The binder covers a patch of beta strands and adjoining loops on the PB1 domain of the auxin-responsive protein IAA19 from Arabidopsis thaliana, where hydrophobic side chains lie among charged ones. It is an antibody Fv, with residues numbered sequentially along each chain. All structures and binding effects described here come from computer modelling, not from experiment.

Target sequence: LGYVKVSMDGVPYLRKMDLGSSQGYDDLAFALDKLFGFRGIGVALKDGDNCEYVTIYEDKDGDWMLAGDVPWGMFLESCKRLRIMKRSD

Starting design: VH: EVKLVESGGGLVQPGGSLKLSCATSGFTFSEYAMYWVRQNSEKRLEWVAFINHDGSNKFYADIVKGRFTISRDNAKNTLYLQMSRLKSEDTAMYYCTRDKRKGSLIYSGSSTLSDWGQGTLVTVSA VL: DIQMTQTTSSLSASLGDRVTISCRASQDISYKLNWYQQKPDGTVKLLIFYAFILNSGVPSRFSGSGSGTDYSLTISNLEQEDIATYFCQQYYSEPSTFGGGTKLEIL

The two are predicted to dock like this:
């Protein structure tokens, strides 16, 4: 694993993060909030139904997936990049 | 490239049997749950059957339960649907479909179907 | 079972138009809704999952929206290849169910 690029809709810059330093989706949620100024991304990752954003990732096959849909270990092995996507509305 | 190719459809009389096959390639078949979905002449889509990645869990729509059996051969990368006691309402195009998600954690027929075959037609008519 | 309703069974539009296809669930499905495209030759593709996430390889002129019981698929800048029937599907609860489809024809 190495660093992955992380983008957020509405933000003109990319961040990088080391997924290997996270111990699961809870840690990822906190790290994403820290990277983007605590905009509630961690809440969105844990409870997407009530949040303005959803976190998706591109796997090694080029497929976009919803973060949290697969076990953490599979996510680590397959994640190529992350996108914090704003809900349409 | 994910490919799903169904075969085994045809014309059969009521009460008859058919076995459908779905040959798969372009992905690690043994990592994915698989589904059969059918489309009738009115173009309505209906989930038929589910089998998890290793075949340990199978679920069926109520209207086919007891008559249809889903199975898989992971060594041959092939999904099957054995249909028995066929009725006229079973007339449909039968699609082989793959779950978008990998994994052993999928236990139900409620999911996102990322890849579809082109279908095989089953006609049940006297 | 959760019933999925696509009230418009057929609609016509011109190349370059923007169209919206509606889908209503009989109960709250919490964004667990997919959109599929079925071409005239029978080929089916996943377009949108989780109500608004574009599947890989799907053109950005497709988008999804909605919440609760009411969801929509929007196609901007219609192209000839968009001639198809569009189906919604809930995957909130078993059994997963589909809408009746909306056939899009281009004038």
């Amino acid at each position: 694993l190495g660093y992955v690029k992380v983008s957020m809709d509405g933000v003109p810059y990319l961040r990088k993060m080391d997924l290997g330093s996270s111990q699961g989706y809870d840690d990822l949620a906190f790290a994403l909030d820290k990277l983007f100024g605590f905009r509630g991304i961690g809440v969105a990752l844990k409870d997407g139904d009530n949040c303005e954003y959803v976190t998706i990732y591109e796997d090694k096959d080029g497929d976009w997936m919803l973060a949290g849909d697969v076990p953490w270990g599979m996510f680590l092995e397959s994640c190529k990049r992350l996108r914090i996507m704003k809900r349409s509305d | 490239e994910v490919k799903l190719v169904e075969s085994g459809g045809g014309l059969v009389q009521p009460g008859g049997s058919l076995k459908l096959s779905c040959a798969t390639s372009g992905f690690t078949f043994s990592e994915y749950a698989m589904y059969w979905v059918r489309q009738n002449s009115e173009k309505r889509l209906e989930w038929v059957a589910f089998i998890n990645h290793d075949g340990s869990n199978k679920f069926y729509a109520d209207i086919v339960k007891g008559r249809f059996t889903i199975s898989r051969d992971n060594a041959k990368n092939t999904l099957y649907l054995q249909m028995s006691r066929l009725k006229s309402e079973d007339t449909a195009m039968y699609y082989c479909t793959r779950d978008k998600r990998k994994g052993s954690l999928i236990y139900s027929g409620s999911s996102t179907l990322s890849d579809w075959g082109q279908g095989t037609l089953v006609t049940v008519s006297a | 079972d959760i019933q999925m309703t696509q009230t418009t069974s057929s609609l016509s539009a011109s190349l370059g138009d923007r169209v919206t296809i509606s889908c209503r669930a009989s109960q709250d499905i919490s964004y667990k809704l997919n959109w599929y495209q079925q071409k005239p030759d029978g080929t089916v593709k996943l377009l949108i999952f989780y109500a608004f996430i574009l599947n890989s390889g799907v053109p950005s002129r497709f988008s999804g929206s909605g919440s609760g019981t009411d969801y929509s698929l929007t196609i901007s800048n219609l192209e000839q290849e968009d001639i198809a029937t569009y189906f919604c599907q809930q995957y909130y609860s078993e059994p997963s169910t589909f809408g009746g489809g909306t056939k899009l024809e281009i004038l």

The first round puts glycine in place of light-chain Ser56, and predicted binding is weaker. The serine, in CDR-L2, hydrogen-bonds to the backbone of target Gly62 and Trp64, whereas the variant cannot be placed reliably on the target. Glycine has no hydroxyl and loosens the loop, either of which could matter. The starting design remains the incumbent, the best so far.

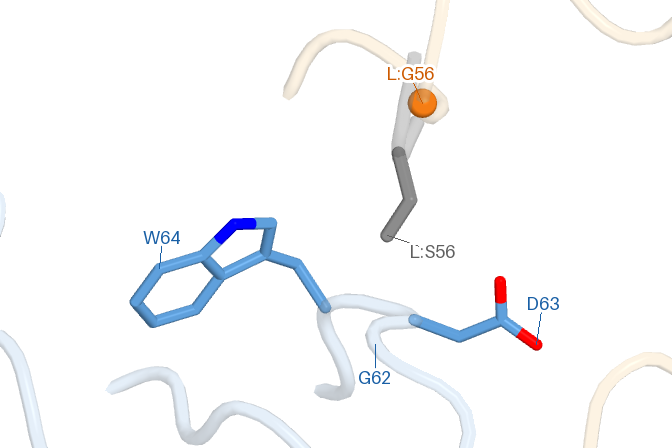
Glycine in place of light-chain Ser56 near target Gly62, Asp63 and Trp64, with the old side chain gray, the new orange and the target blue. These views use one predicted model apiece and draw its polar contacts as dashes; the text goes by what most predictions agree on, which may be fewer bonds.

Round two brings tryptophan in place of light-chain Ser30, leucine in place of both Phe52 and Ile53, and aspartate in place of Ser56, a set expected to reduce affinity. In the incumbent, Ser30 grazes target Asp49, Phe52 rests on target Val54, Met85 and Arg87, and Ile53 meets target Val54 and Ile56. The variant has no dependable binding arrangement. The new aspartate might be repelled by target Asp61 and Asp63, but no single swap can be blamed, and all are dropped.

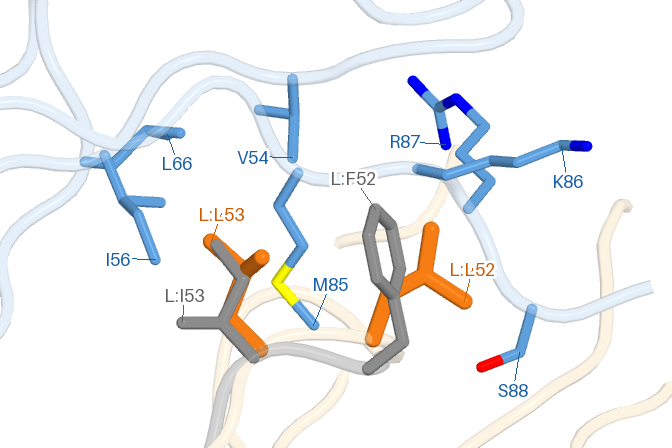
Leucines at light-chain 52 and 53, overlaid on the earlier pose, near target Val54, Ile56, Met85 and Arg87.

With alanine in place of light-chain Ser30 and leucine in place of Phe52, round three leaves predicted binding about the same. Alanine brushes target Asp49 as serine does. Leucine retains target Arg87 but gives up Val54 and Met85, suggesting that the aromatic ring contributes less than its reach implies. The incumbent stays.

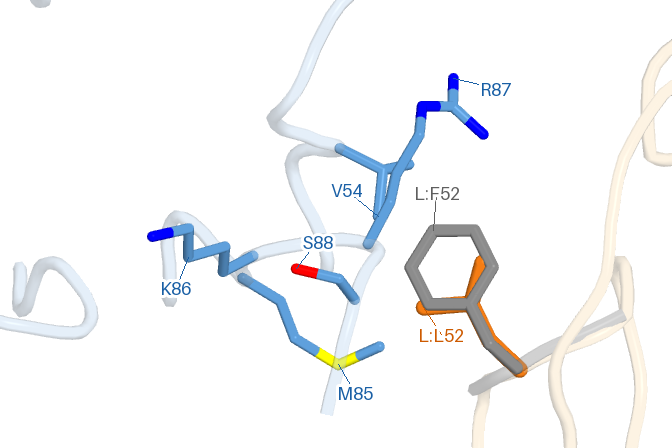
Leucine in place of light-chain Phe52, near target Val54, Met85 and Arg87.

Proline in place of heavy-chain Lys102, in round four, is expected to enhance affinity. The lysine, in CDR-H3, only skims target Val70 and the helix residue Met74, while proline settles against both. A compact, uncharged ring plausibly suits this hydrophobic spot, and it may also stiffen the loop. This variant becomes the incumbent.

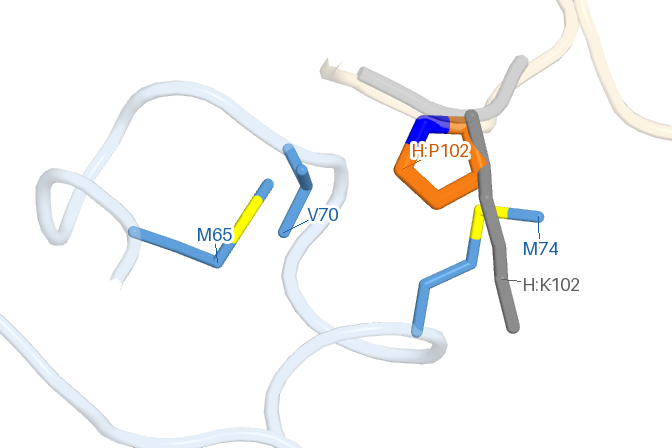
Proline in place of heavy-chain Lys102, near target Met65, Val70 and Met74.

Round five pairs aspartate in place of heavy-chain Glu31 with arginine in place of light-chain Tyr50, and predicted binding is much weaker. Glu31 has no lasting contact, but Tyr50 lies against target Val54 and Leu66 and hydrogen-bonds to target Asp49. The model cannot position the variant with confidence. Trading a ring on hydrophobic residues for a charge is the likelier cause, though it is not tested alone. Neither swap is kept.

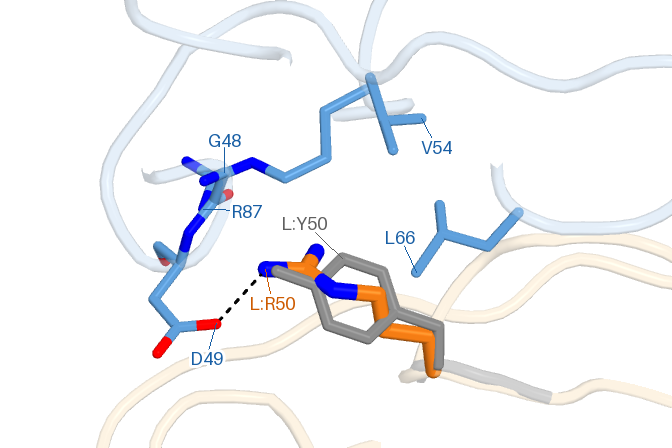
Arginine in place of light-chain Tyr50, near target Asp49, Val54, Leu66 and Arg87.

In round six, isoleucine in place of light-chain Phe49 makes predicted binding weaker. This framework phenylalanine presses on target Trp64 and Met65, and with isoleucine no reliable complex emerges. Hydrophobicity alone seems insufficient here, perhaps because a broad, flat ring is needed to cover both residues. Phe49 stays.

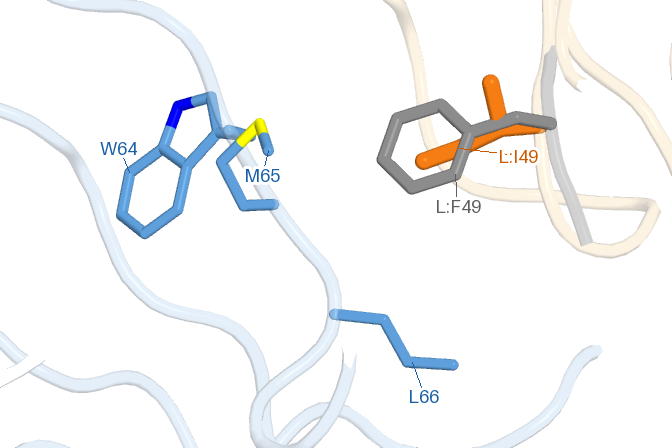
Isoleucine in place of light-chain Phe49, near target Trp64, Met65 and Leu66.

Round seven combines tryptophan in place of heavy-chain Lys100, methionine in place of light-chain Phe49 and isoleucine in place of light-chain Ser56. Affinity is expected to fall sharply. Lys100 hydrogen-bonds to the backbone of target Trp64 and lies along Met65, so the swaps disturb three residues gripping the same strand. The variant's placement is uncertain, the damage cannot be apportioned, and the incumbent holds.

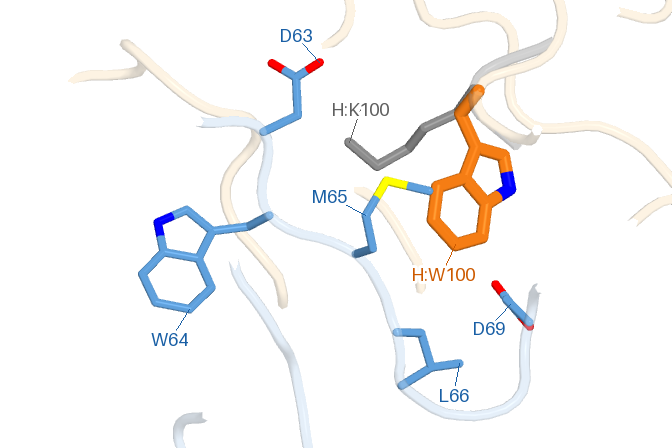
Tryptophan in place of heavy-chain Lys100, overlaid on the earlier pose, near target Asp63, Trp64 and Met65.

Round eight puts tyrosine in place of heavy-chain Glu31, asparagine in place of heavy-chain Ile106 and arginine in place of light-chain Ser56, and predicted binding is stronger. Neither heavy-chain position has a steady contact before or after. Arginine exchanges the serine's hydrogen bonds for one to the backbone of target Asp61, lies against Gly62 and Asp63, and forms a salt bridge with Asp63. A long cation suits this acidic turn, making it the probable contributor. All three swaps carry forward.

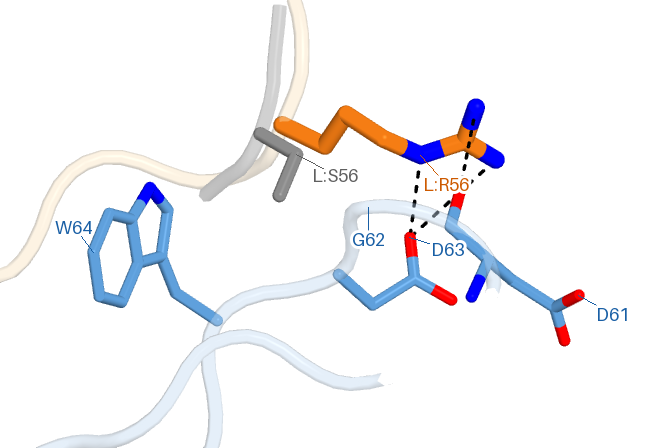
Arginine in place of light-chain Ser56, near target Asp61, Gly62, Asp63 and Trp64.

Glycine in place of heavy-chain Ser104, threonine in place of heavy-chain Ser108 and serine in place of light-chain Arg56 are together expected to reduce affinity in round nine. The heavy-chain positions stay clear of the target. Serine recovers its bonds to the backbone of target Gly62 and Trp64 but forfeits the arginine's contacts with Asp61 and Asp63. This supports the case for arginine without isolating it, and the incumbent is retained.

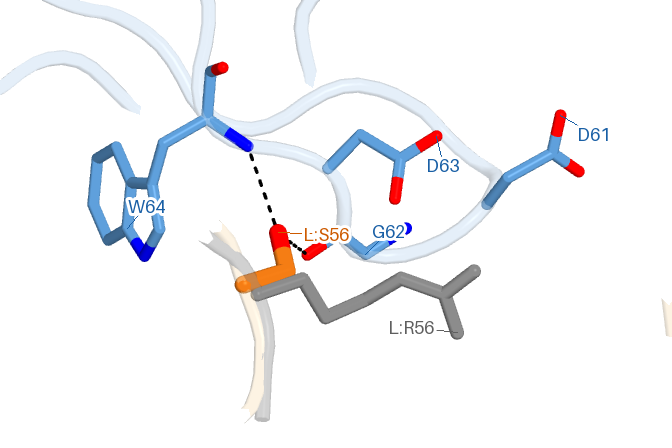
Serine in place of light-chain Arg56, near target Asp61, Gly62, Asp63 and Trp64.

Round ten has methionine in place of heavy-chain Gly103 and glycine in place of light-chain Phe52. Predicted binding comes out stronger. Where Gly103 hardly reaches target Pro71 and Met74, methionine lies against both, extending the hydrophobic contact beside heavy-chain Pro102. Light-chain position 52 keeps only a faint touch on target Met85, which light-chain Ile53 now engages. The methionine may supply the gain while the ring again proves dispensable, but their shares are unknown. Both enter the incumbent.

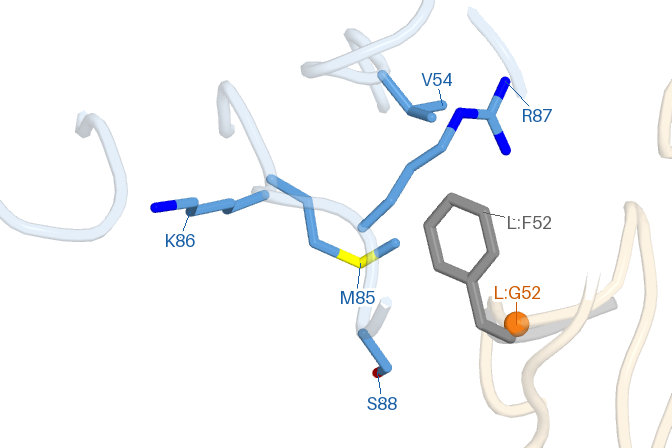
Glycine in place of light-chain Phe52, near target Val54, Met85 and Arg87.

In round eleven, lysine in place of heavy-chain Asn57 and isoleucine in place of heavy-chain Leu105 leave predicted affinity essentially unchanged. Position 57, in CDR-H2, stays off the interface. Leu105 has no steady contact in this incumbent, and isoleucine merely grazes target Pro71. Neither is adopted.

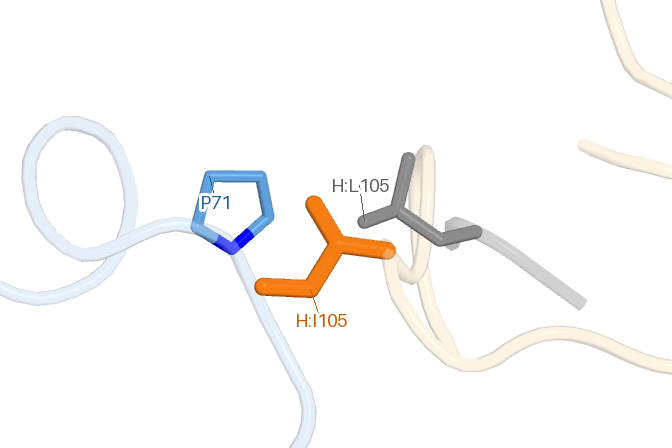
Isoleucine in place of heavy-chain Leu105, beside target Pro71.

Round twelve sets isoleucine in place of heavy-chain Leu105, alanine in place of both Ser104 and Ser110, and glycine in place of Ser111, which is expected to enhance affinity. Isoleucine now sits firmly on target Pro71, while the other three positions still make no regular contact. Light-chain Ile53 shifts from target Met85 to Leu66. Since the same isoleucine brings no gain in round eleven, its CDR-H3 neighbours may help by reshaping the loop. All four swaps are kept.

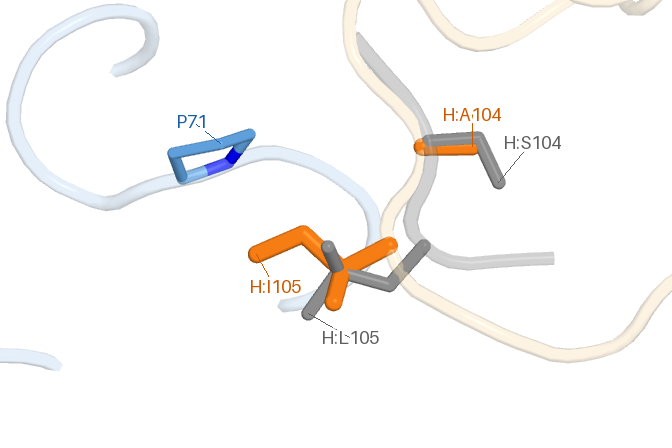
Isoleucine in place of heavy-chain Leu105 and alanine in place of Ser104, beside target Pro71.

With arginine in place of heavy-chain Lys100 in round thirteen, predicted binding is far weaker. Arginine preserves both the hydrogen bond to the backbone of target Trp64 and the contact with Met65. Light-chain Tyr50 even gains a hydrogen bond to target Arg87, and light-chain Ile53 regains target Met85. The contacts do not explain the loss, but this conservative swap is costly by itself, so lysine stays.

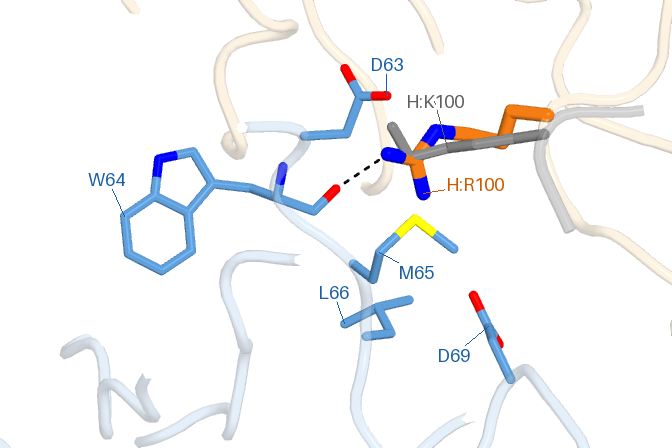
Arginine in place of heavy-chain Lys100, near target Asp63, Trp64, Met65 and Asp69.

Round fourteen uses methionine in place of both heavy-chain Tyr31 and Lys100, with leucine in place of light-chain Ile53, and is expected to reduce affinity greatly. In the incumbent, Tyr31 now rests on target Met74, Ile53 meets target Ile56 and Leu66, and Lys100 holds the target's Trp64 strand. No trustworthy arrangement is found for the variant. Given round thirteen, losing the lysine could be enough, though the other swaps may contribute. All are discarded.

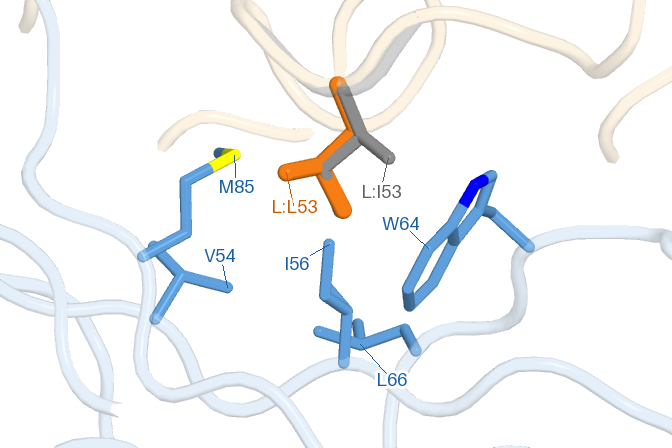
Leucine in place of light-chain Ile53, overlaid on the earlier pose, near target Val54, Ile56 and Leu66.

Histidine in place of light-chain Asn55 and threonine in place of light-chain Glu94 make little difference to predicted binding in round fifteen. Neither original residue holds the target, nor does the threonine. Histidine hydrogen-bonds to target Asp63, whose salt bridge passes from light-chain Arg56 to heavy-chain Lys100. The aspartate seems to change partners for no net benefit, and the incumbent stands.

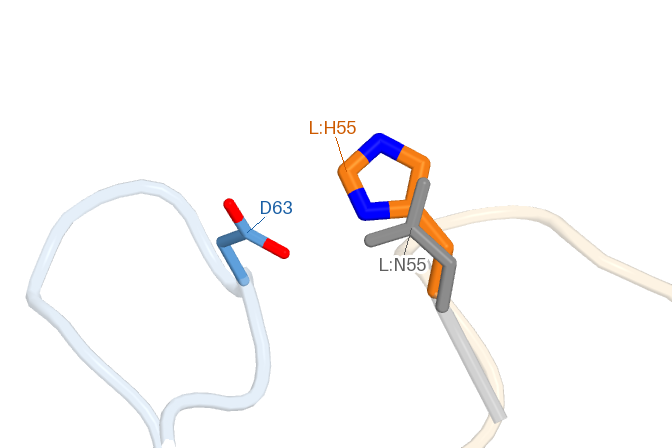
Histidine in place of light-chain Asn55, beside target Asp63.

Round sixteen puts proline in place of heavy-chain Arg101, lysine in place of heavy-chain Pro102, phenylalanine in place of light-chain Gly52 and serine in place of light-chain Arg56. Predicted binding is much weaker. Arg101's contact with target Asp69 dwindles to light touches on Met65, Asp69 and Val70, and Lys102 keeps target Met74 but loses Val70. Serine returns to its backbone bonds, giving up the salt bridge to target Asp63. Phe52 regains its old partners and light-chain Gly64 hydrogen-bonds to target Ser88, apparently without compensating. The set is rejected.

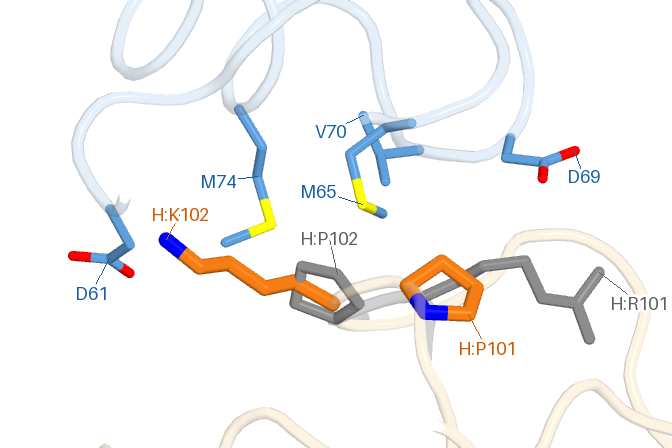
Proline in place of heavy-chain Arg101 and lysine in place of Pro102, near target Met65, Asp69, Val70 and Met74.

Round seventeen tries histidine in place of light-chain Asn55 alone, and expected affinity holds level. Histidine only brushes target Asp63, light-chain Arg56 again loses its salt bridge, and light-chain Tyr50 gains a hydrogen bond to target Arg87. Histidine may compete with the arginine for space at the aspartate. Asn55 remains.

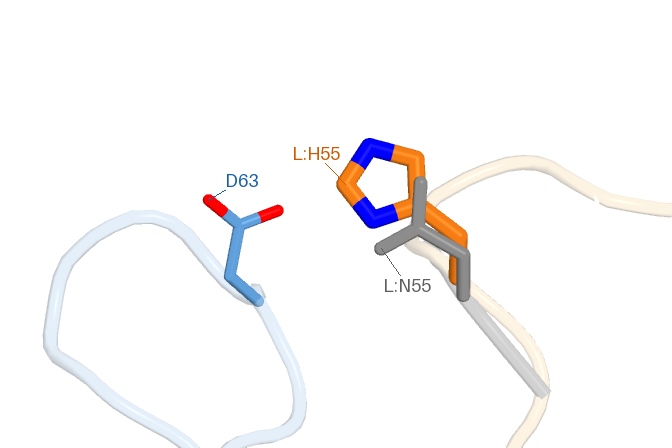
Histidine in place of light-chain Asn55, with target Asp63 drawn.

In round eighteen, arginine in place of heavy-chain Lys100 and leucine in place of heavy-chain Ile105 are expected to reduce affinity markedly. Arginine again keeps the lysine's contacts, and leucine covers target Val70 as well as Pro71. Light-chain Ser30 and Lys32 pick up target Asp49, the lysine through a salt bridge, and light-chain Tyr50 bonds to target Arg87. These additions leave the loss unexplained, though it matches arginine's effect alone. Neither swap survives.

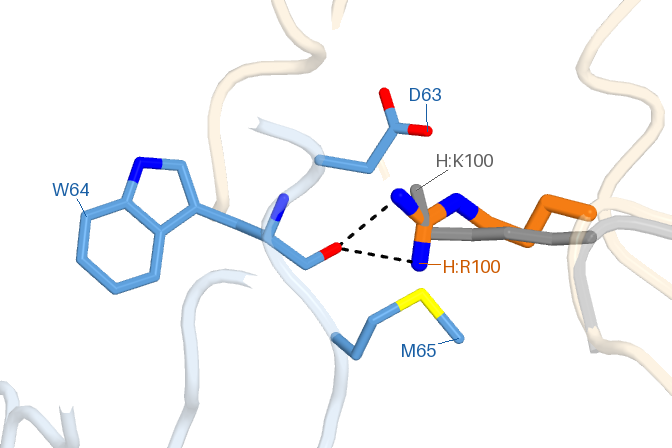
Arginine in place of heavy-chain Lys100, near target Asp63, Trp64 and Met65.

The best design overall is the incumbent from round twelve. It carries heavy-chain Tyr31, Pro102, Met103, Ala104, Ile105, Asn106, Ala110 and Gly111, with light-chain Gly52 and Arg56. Its predicted binding is far stronger than the starting design's, although the modelled interface is only moderately certain.

Final design: VH: EVKLVESGGGLVQPGGSLKLSCATSGFTFSYYAMYWVRQNSEKRLEWVAFINHDGSNKFYADIVKGRFTISRDNAKNTLYLQMSRLKSEDTAMYYCTRDKRPMAINYSGAGTLSDWGQGTLVTVSA VL: DIQMTQTTSSLSASLGDRVTISCRASQDISYKLNWYQQKPDGTVKLLIFYAGILNRGVPSRFSGSGSGTDYSLTISNLEQEDIATYFCQQYYSEPSTFGGGTKLEIL

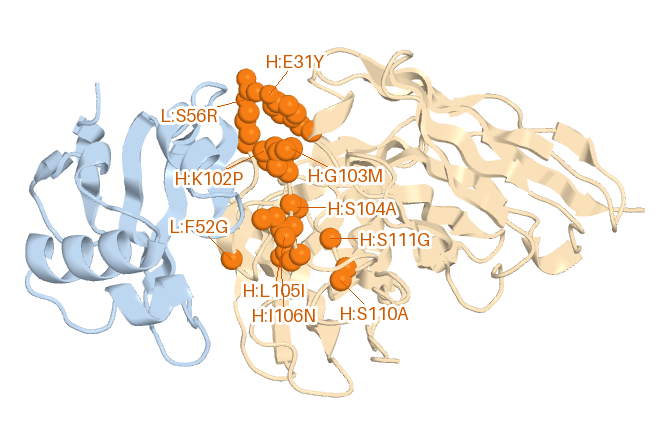
The final complex, with the target pale blue, the binder pale orange and side chains that differ from the start as orange spheres.

The predictions favor a binder anchored on target Trp64 and Met65 by lysine at heavy-chain 100 and phenylalanine at light-chain 49. Beside them, the target's acidic turn at Asp61 and Asp63 suits arginine at light-chain 56. Target Val70, Pro71 and Met74 suit nonpolar CDR-H3 side chains: proline at heavy-chain 102 and, on evidence from combined swaps, methionine at 103 and isoleucine at 105. Light-chain Tyr50 and Ile53, covering target Val54, Ile56 and Leu66, and heavy-chain Arg101, at target Asp69, are worth keeping, although none is changed alone. Light-chain 52 needs no ring, and histidine at light-chain 55 adds nothing. The modelling argues against replacing heavy-chain Lys100, even with arginine, against isoleucine at light-chain 49 or glycine at light-chain 56, and against taking extra contacts as proof of a better design.